The target was a bacterial TfoX/Sxy family protein.

Target sequence: MNDLLAGLPALTHRRMFGAYGLYSAGRFFAIIDDGTLYLKADEALKEEFKEAGSIVFSYPMKDGEVATLNYWSLPEEALEDHELAKVWALKSIAIANPPKKR

Starting minibinder sequence: MDFFDFFAELFKKANEKSYEEFKSLLEELKKNNDLSKEEFRKIRKELNKIFNKSDKSLARFLYVILADAEVTDDVNVRLDALEKVFKIFRRYLQ

The two are predicted to dock like this:
Amino acid sequence: MNDLLAGLPALTHRRMFGAYGLYSAGRFFAIIDDGTLYLKADEALKEEFKEAGSIVFSYPMKDGEVATLNYWSLPEEALEDHELAKVWALKSIAIANPPKKR
Amino acid sequence: MDFFDFFAELFKKANEKSYEEFKSLLEELKKNNDLSKEEFRKIRKELNKIFNKSDKSLARFLYVILADAEVTDDVNVRLDALEKVFKIFRRYLQ
């Protein structure tokens, strides 16, 4: 995992109830849960993840419905390709909500 | 009971009355553009105590929402995150 994301700007992490949250320059952009990297998306990037076969970060509710967050697993093709993994990660970092107002 | 403890008590009950009180508080905060990052962090800490006693997978899920919102400068993003977390937690308790 560390080698896969090498070269991302100001990468830090925080433990989160048995998983890890990832930050780049203070922007929350990813989750590592049970060995899977999930990357933040917006509605446009979501469609790219879906086309690439990614799985959405979710919680199955007891009533049968599934709650989701717009975070998508790194496509399988990027697991062995550092340059492609960086392309996806940088898209998520750009989506991480920068300050809009002062 | 201070303001931040009051938010936490509404989540502990998570019934229809507490949801209506919660929505009223959120609407007032949105109207006044009034929830600093420091105030949000205090609320998050109280909510984590409640979520930590629940399903660990749910706690992670809700924590993602709060962690992302905490690092923004946009008050409305922080307020929307609190409402989203409340709705999910209420559904979990039903």

All structures and binding effects described here were computed, and none was measured.

The first variant carried E16D, in a binder loop where Glu16 had no consistent contact with the target. In its presence, predicted binding appeared unaffected. Asp16 made no lasting contact either, so shortening the side chain while keeping its charge probably gave the target nothing to notice. The starting design remained the baseline.

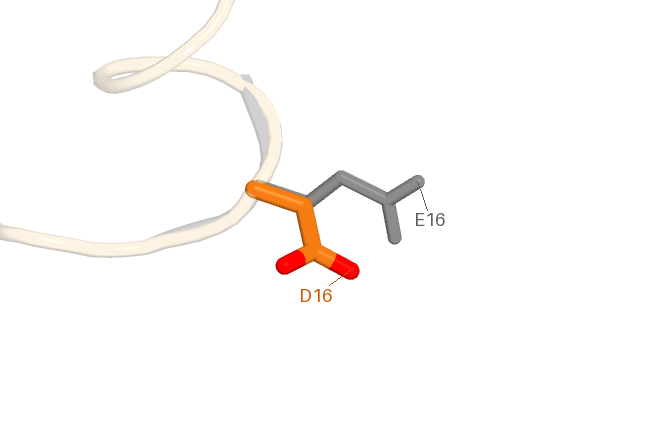
Close-up of E16D, with the old side chain in gray and the new one in orange; target residues, blue in these views, are too distant to be drawn here. In every panel, a dashed line is a polar contact in that particular model; some don't hold up in repeat predictions, and the text doesn't count them.

R91Q replaced an arginine in helix 5 that lay against the target's Met61 and formed salt bridges with its Asp63 and Glu65. Adding it was predicted to make binding no different, and it was not kept. Gln91 still touched Met61 and hydrogen-bonded to both carboxylates, which suggested that a neutral donor could serve about as well as a positive charge.

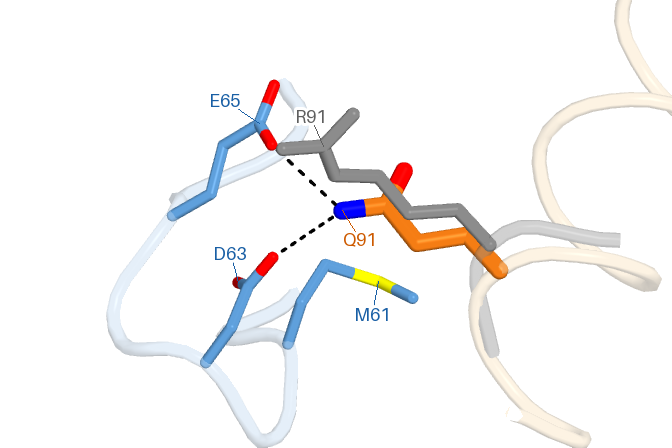
Close-up of R91Q with target residues Met61, Asp63 and Glu65.

F22A removed an aromatic ring from helix 2, where Phe22 had no persistent contact with the target. For this variant the computed affinity improved, and it became the baseline. Ala22 was also away from the interface. Elsewhere, the binder's Arg91 gained packing against target Glu65, while its Asp55 lost packing against target Tyr59. These small shifts did not explain the gain, which may have come from a change in how the binder's helices settled together.

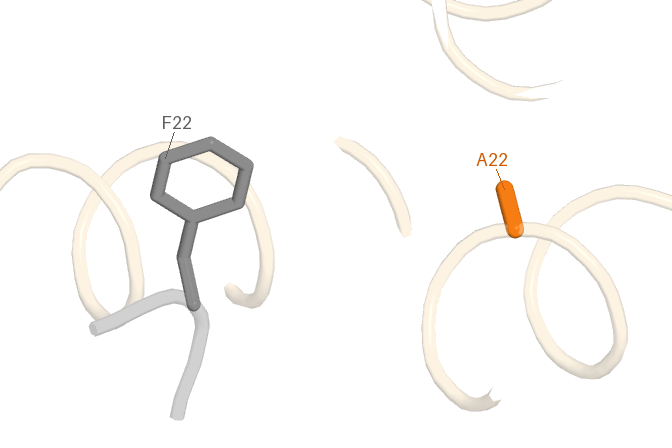
Close-up of F22A, with the old binder superimposed on the new pose and no target residue near enough to be drawn.

F61H altered a helix 4 residue whose ring was nestled among the target's Phe57, Ser58, Tyr59, Ala67, Thr68 and Leu69. Modelled binding after the replacement was worse than that of the baseline, so Phe61 stayed. His61 kept the same neighbors and even added a hydrogen bond to the backbone of Ala67. The likely difficulty was that a smaller, more polar ring costs more to strip of water, and the new bond did not repay that cost in a largely hydrophobic site.

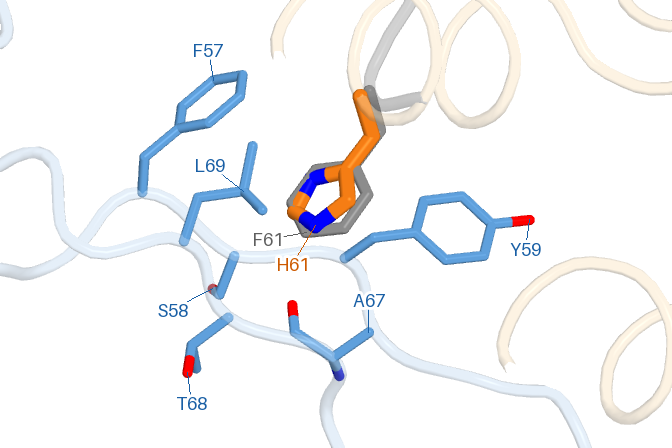
Close-up of F61H with target residues Phe57, Ser58, Tyr59, Ala67, Thr68 and Leu69.

V71P came at the end of helix 4, where Val71 rested against the target's Tyr23 and shared a main-chain hydrogen bond with its Lys100. The replacement was predicted to make a looser binder than the baseline and was set aside. Pro71 touched target Pro99 instead of either former partner, and among other shifts the binder's Asp68 came away from target Phe28. Proline has no amide hydrogen and restricts the backbone, so it probably distorted the last turn of the helix.

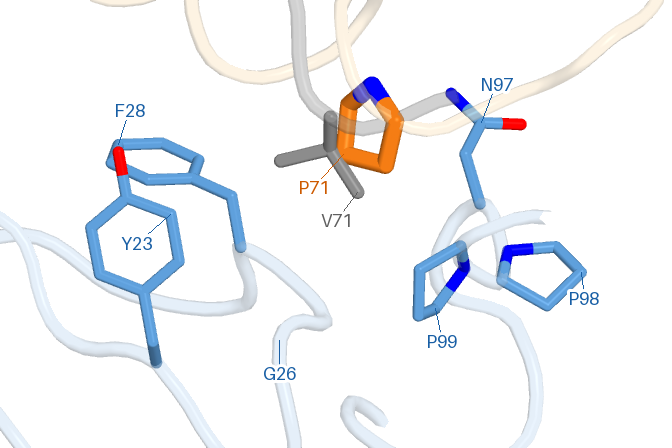
Close-up of V71P with target residues Tyr23, Gly26, Phe28, Asn97, Pro98 and Pro99.

R44M took a positive charge out of helix 3, where Arg44 sat close to the target's Arg14. With methionine there, predicted binding appeared unchanged, and the baseline stood. Met44 found no regular partner, and the binder's Arg41 now lay near Arg14. One repulsion may simply have been exchanged for another, or the original may have been too weak to matter.

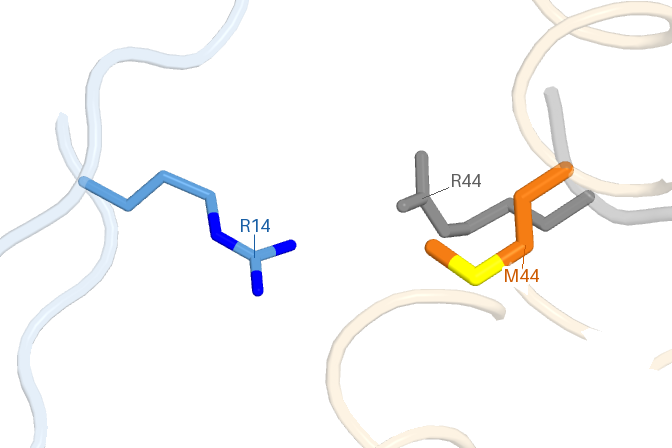
Close-up of R44M with target residue Arg14.

Y92N changed a helix 5 tyrosine whose backbone hydrogen-bonded to the target's Lys62. Adding it to the binder was expected to weaken binding, and Tyr92 was retained. Asn92 touched target Met61 and bonded to the backbone of Lys62, but the binder's Asp68, Val71 and Arg91 lost packing against target Phe28, Tyr23 and Glu65, respectively, while a few other contacts formed. Such scattered changes suggested that the tyrosine ring helped hold the binder's shape or orientation.

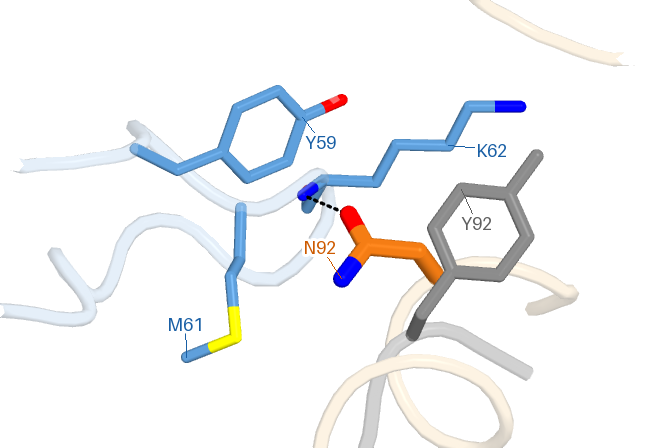
Close-up of Y92N with target residues Tyr59, Met61 and Lys62.

K37H lay in helix 3, where Lys37 leaned against the target's Lys100. The predicted affinity of this variant held steady, so the baseline did not change. His37 made the same contact, and this spot seemed to care little whether it was offered a flexible, charged chain or a mostly neutral ring.

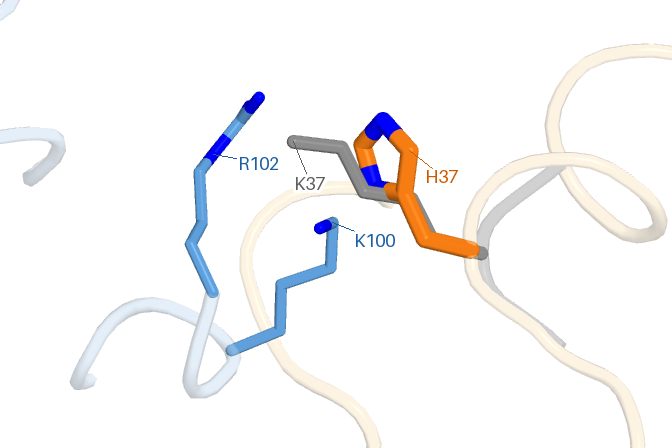
Close-up of K37H with target residues Lys100 and Arg102.

N52I replaced a helix 3 asparagine that lay against Phe17, in a loop of the target. Computed binding after the replacement was better than that of the baseline, and the design carrying both F22A and N52I took its place. Ile52 touched the same phenylalanine, with no contacts gained or lost elsewhere. The improvement therefore probably reflected a better chemical match, since a branched hydrocarbon can cover an aromatic ring without the penalty of burying a polar amide.

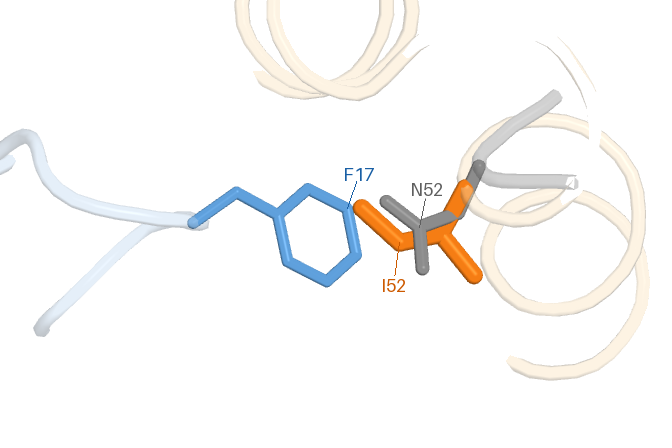
Close-up of N52I with target residue Phe17.

V71P was then tried on this baseline, in which Val71 contacted the target's Tyr23 and Asn97. It was predicted to make a much looser binder and was not adopted. Pro71 left both partners for target Gly26. The binder's Asp68 again lost target Phe28, and its Thr72 lost packing against Asn97, although contacts were added around target Phe57 and Tyr59. The similar disturbance in both backgrounds supported the idea that this turn of the helix could not accommodate proline.

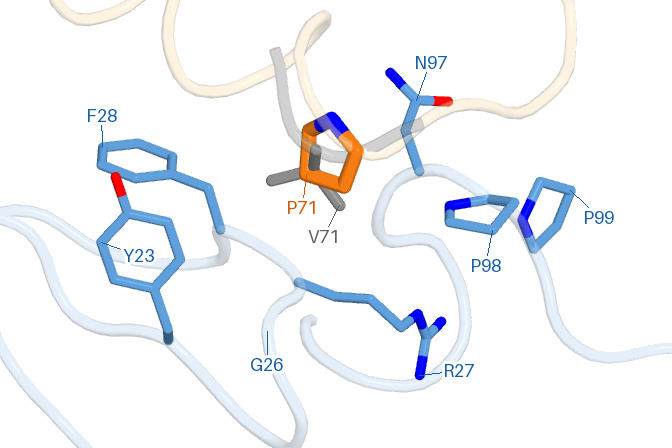
Close-up of V71P with target residues Tyr23, Gly26, Arg27, Phe28, Asn97, Pro98 and Pro99.

L58F put an aromatic ring in helix 4, where Leu58 met the target's Tyr59. In its presence, modelled binding appeared sharply diminished, and the leucine stayed. Phe58 still touched Tyr59, as did the binder's Tyr92 now, while at the far end of the helix Thr72 lost its packing against target Asn97. The contacts gave no clear cause, but the larger, stiffer ring may have crowded the site and changed how the helix sat.

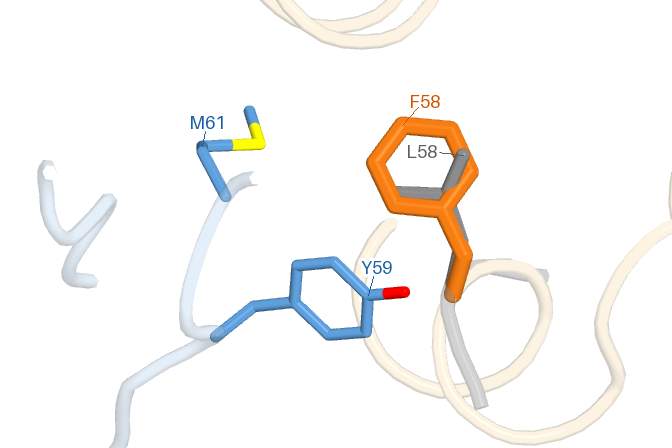
Close-up of L58F with target residues Tyr59 and Met61.

T72S removed a methyl group just beyond helix 4, where Thr72 lay against the target's Asn97 and hydrogen-bonded to the backbone of its Pro98. Adding this replacement was expected to make binding far weaker, so it was dropped. Ser72 lost both interactions and only grazed target Arg27, and the binder's Asp68 let go of target Phe28 and Asn97. Threonine's branch may have steadied the local backbone and oriented the hydroxyl in a way that the more flexible serine could not.

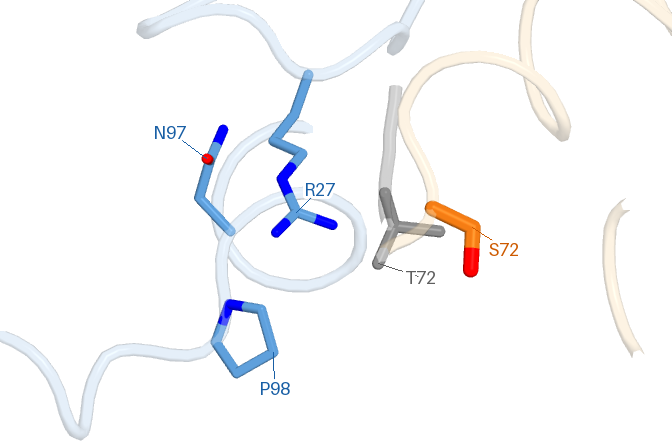
Close-up of T72S with target residues Arg27, Asn97 and Pro98.

A59L enlarged a helix 4 residue, Ala59, that sat against the target's Phe17. For this variant the computed affinity declined steeply, and the baseline was kept. Leu59 still contacted Phe17, and the only contact lost was the packing of the binder's Thr72 against target Asn97. With Ile52 and other binder side chains already gathered around Phe17, there was probably little room for more than a methyl group. Extra hydrophobic bulk beside the same ring thus fared very differently at positions 52 and 59.

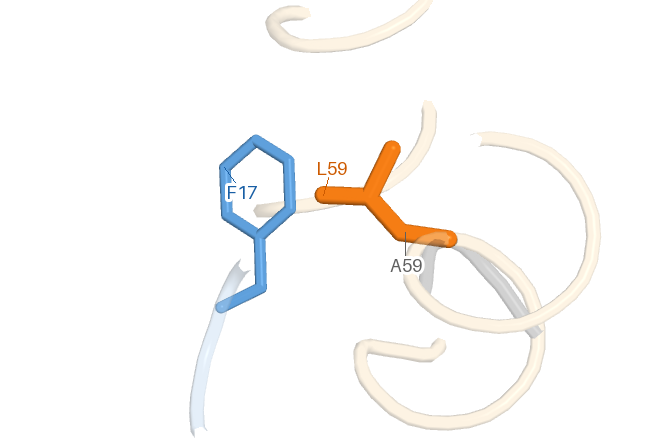
Close-up of A59L with target residue Phe17.

D68W replaced a helix 4 aspartate that touched the target's Phe28, formed a salt bridge with its Lys40 and hydrogen-bonded to its Asn97. Predicted binding after the replacement was worse than that of the baseline, so Asp68 remained. Trp68 lay against Phe28 and Lys40 but made neither polar interaction. The binder's Val71 and Thr72 also lost their hold on target Tyr23, Asn97 and Pro98, while its Val71 and Asp73 engaged target Arg27. The bulky indole probably displaced this segment as well as depriving Lys40 of its counter-charge.

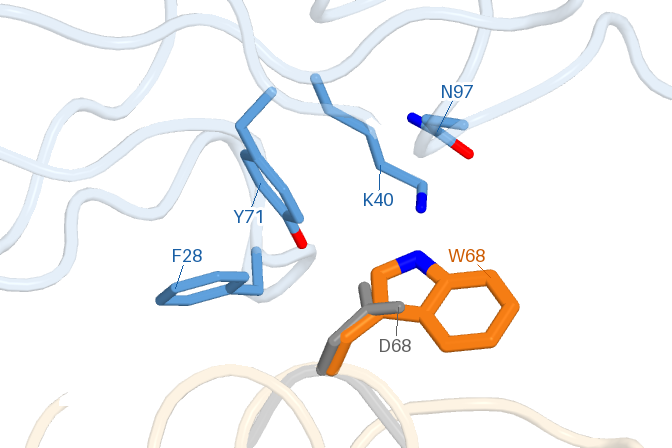
Close-up of D68W with target residues Phe28, Lys40, Tyr71 and Asn97.

V71A shortened the binder's valine beside the target's Tyr23 and Asn97. It was predicted to leave the binder neither tighter nor looser and was not carried forward. Ala71 still reached Tyr23, and its backbone bonded to target Arg27, which also formed a salt bridge with the binder's Asp73. These gains may have offset the loss of contacts from the binder's Asp68 and Thr72 to target Asn97 and Pro98. Evidently, losing those contacts was not always costly, and proline's trouble at this position more likely lay in its backbone geometry than in the missing valine.

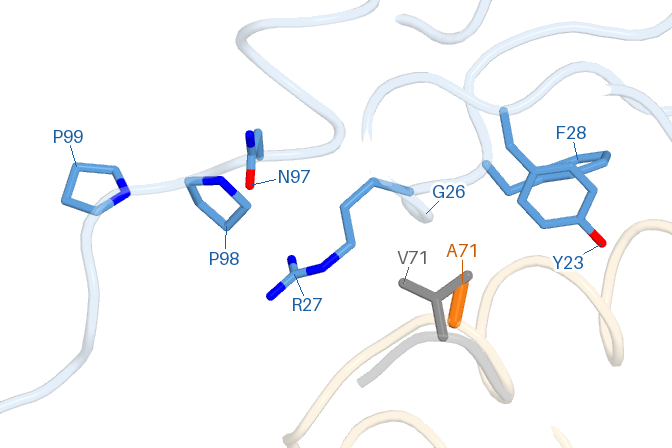
Close-up of V71A with target residues Tyr23, Gly26, Arg27, Phe28, Asn97, Pro98 and Pro99.

I65L moved a side-chain branch in the middle of helix 4, where Ile65 contacted the target's Leu69. In its presence, computed binding appeared greatly diminished, and the isoleucine was retained. Leu65 still met Leu69, but the binder's Asp68 and Thr72 lost their links to target Asn97 and Pro98, and Asp68 bonded to target Tyr71 instead. V71A had tolerated similar losses, so they did not account for the size of the drop. Isoleucine's particular shape may have been needed to seat the helix.

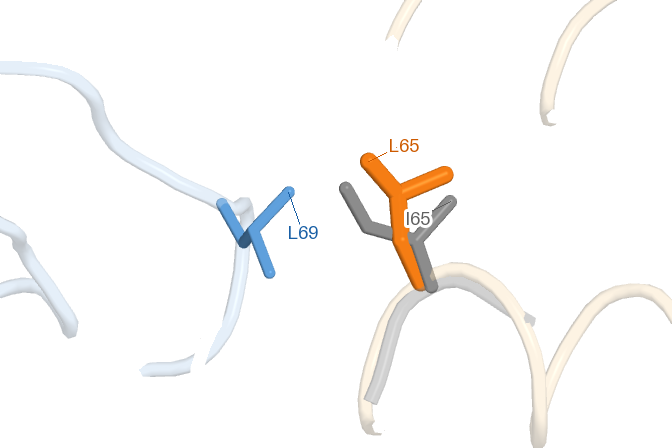
Close-up of I65L with target residue Leu69.

Q94V changed the binder's C-terminal glutamine, which only brushed the target's Lys62. Adding it was expected to make no difference to binding, and the baseline stood. Val94 had no stable contact, consistent with a loose chain end that contributed little with either side chain.

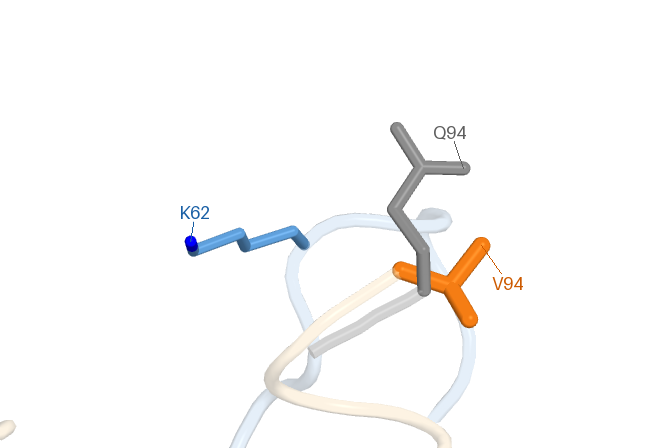
Close-up of Q94V with target residue Lys62.

The best design overall carried F22A and N52I. It was predicted to bind far better than the starting design, and its interface was modelled with confidence.

Final sequence: MDFFDFFAELFKKANEKSYEEAKSLLEELKKNNDLSKEEFRKIRKELNKIFIKSDKSLARFLYVILADAEVTDDVNVRLDALEKVFKIFRRYLQ

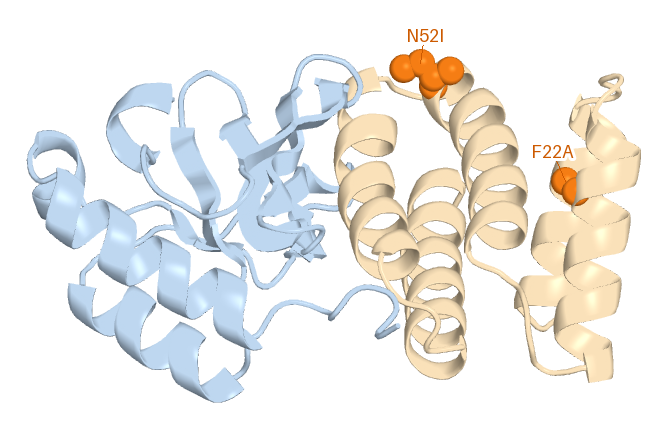
The final complex, with the target in pale blue, the binder in pale orange and the side chains that differ from the start as orange spheres.

The predictions favored a binder that laid helix 4 across the target's strands with closely fitted hydrophobic side chains. They preferred Phe61 in the site around target Phe57, Tyr59 and Leu69, with Leu58 against Tyr59 and Ile65 against Leu69. Around target Phe17, they favored a hydrophobic side chain at binder position 52 and a small one at 59. Binder Val64, central among target Met16, Phe28, Ile31, Leu69 and Tyr71, and binder Arg60, paired with target Asp33, also carried the modelled interface, though neither was varied.

Toward the end of that helix, the predictions favored Asp68 opposite target Lys40, valine or alanine at 71, and Thr72 beside target Asn97 and Pro98. Away from the interface, they preferred alanine at 22 and tolerated the replacement at 16, and at its edges they were indifferent to those at 37, 44, 91 and 94. They disfavored added bulk at 58, 59 and 68, a polar ring at 61, proline at 71 and asparagine at 92, and even the conservative I65L and T72S carried large predicted costs.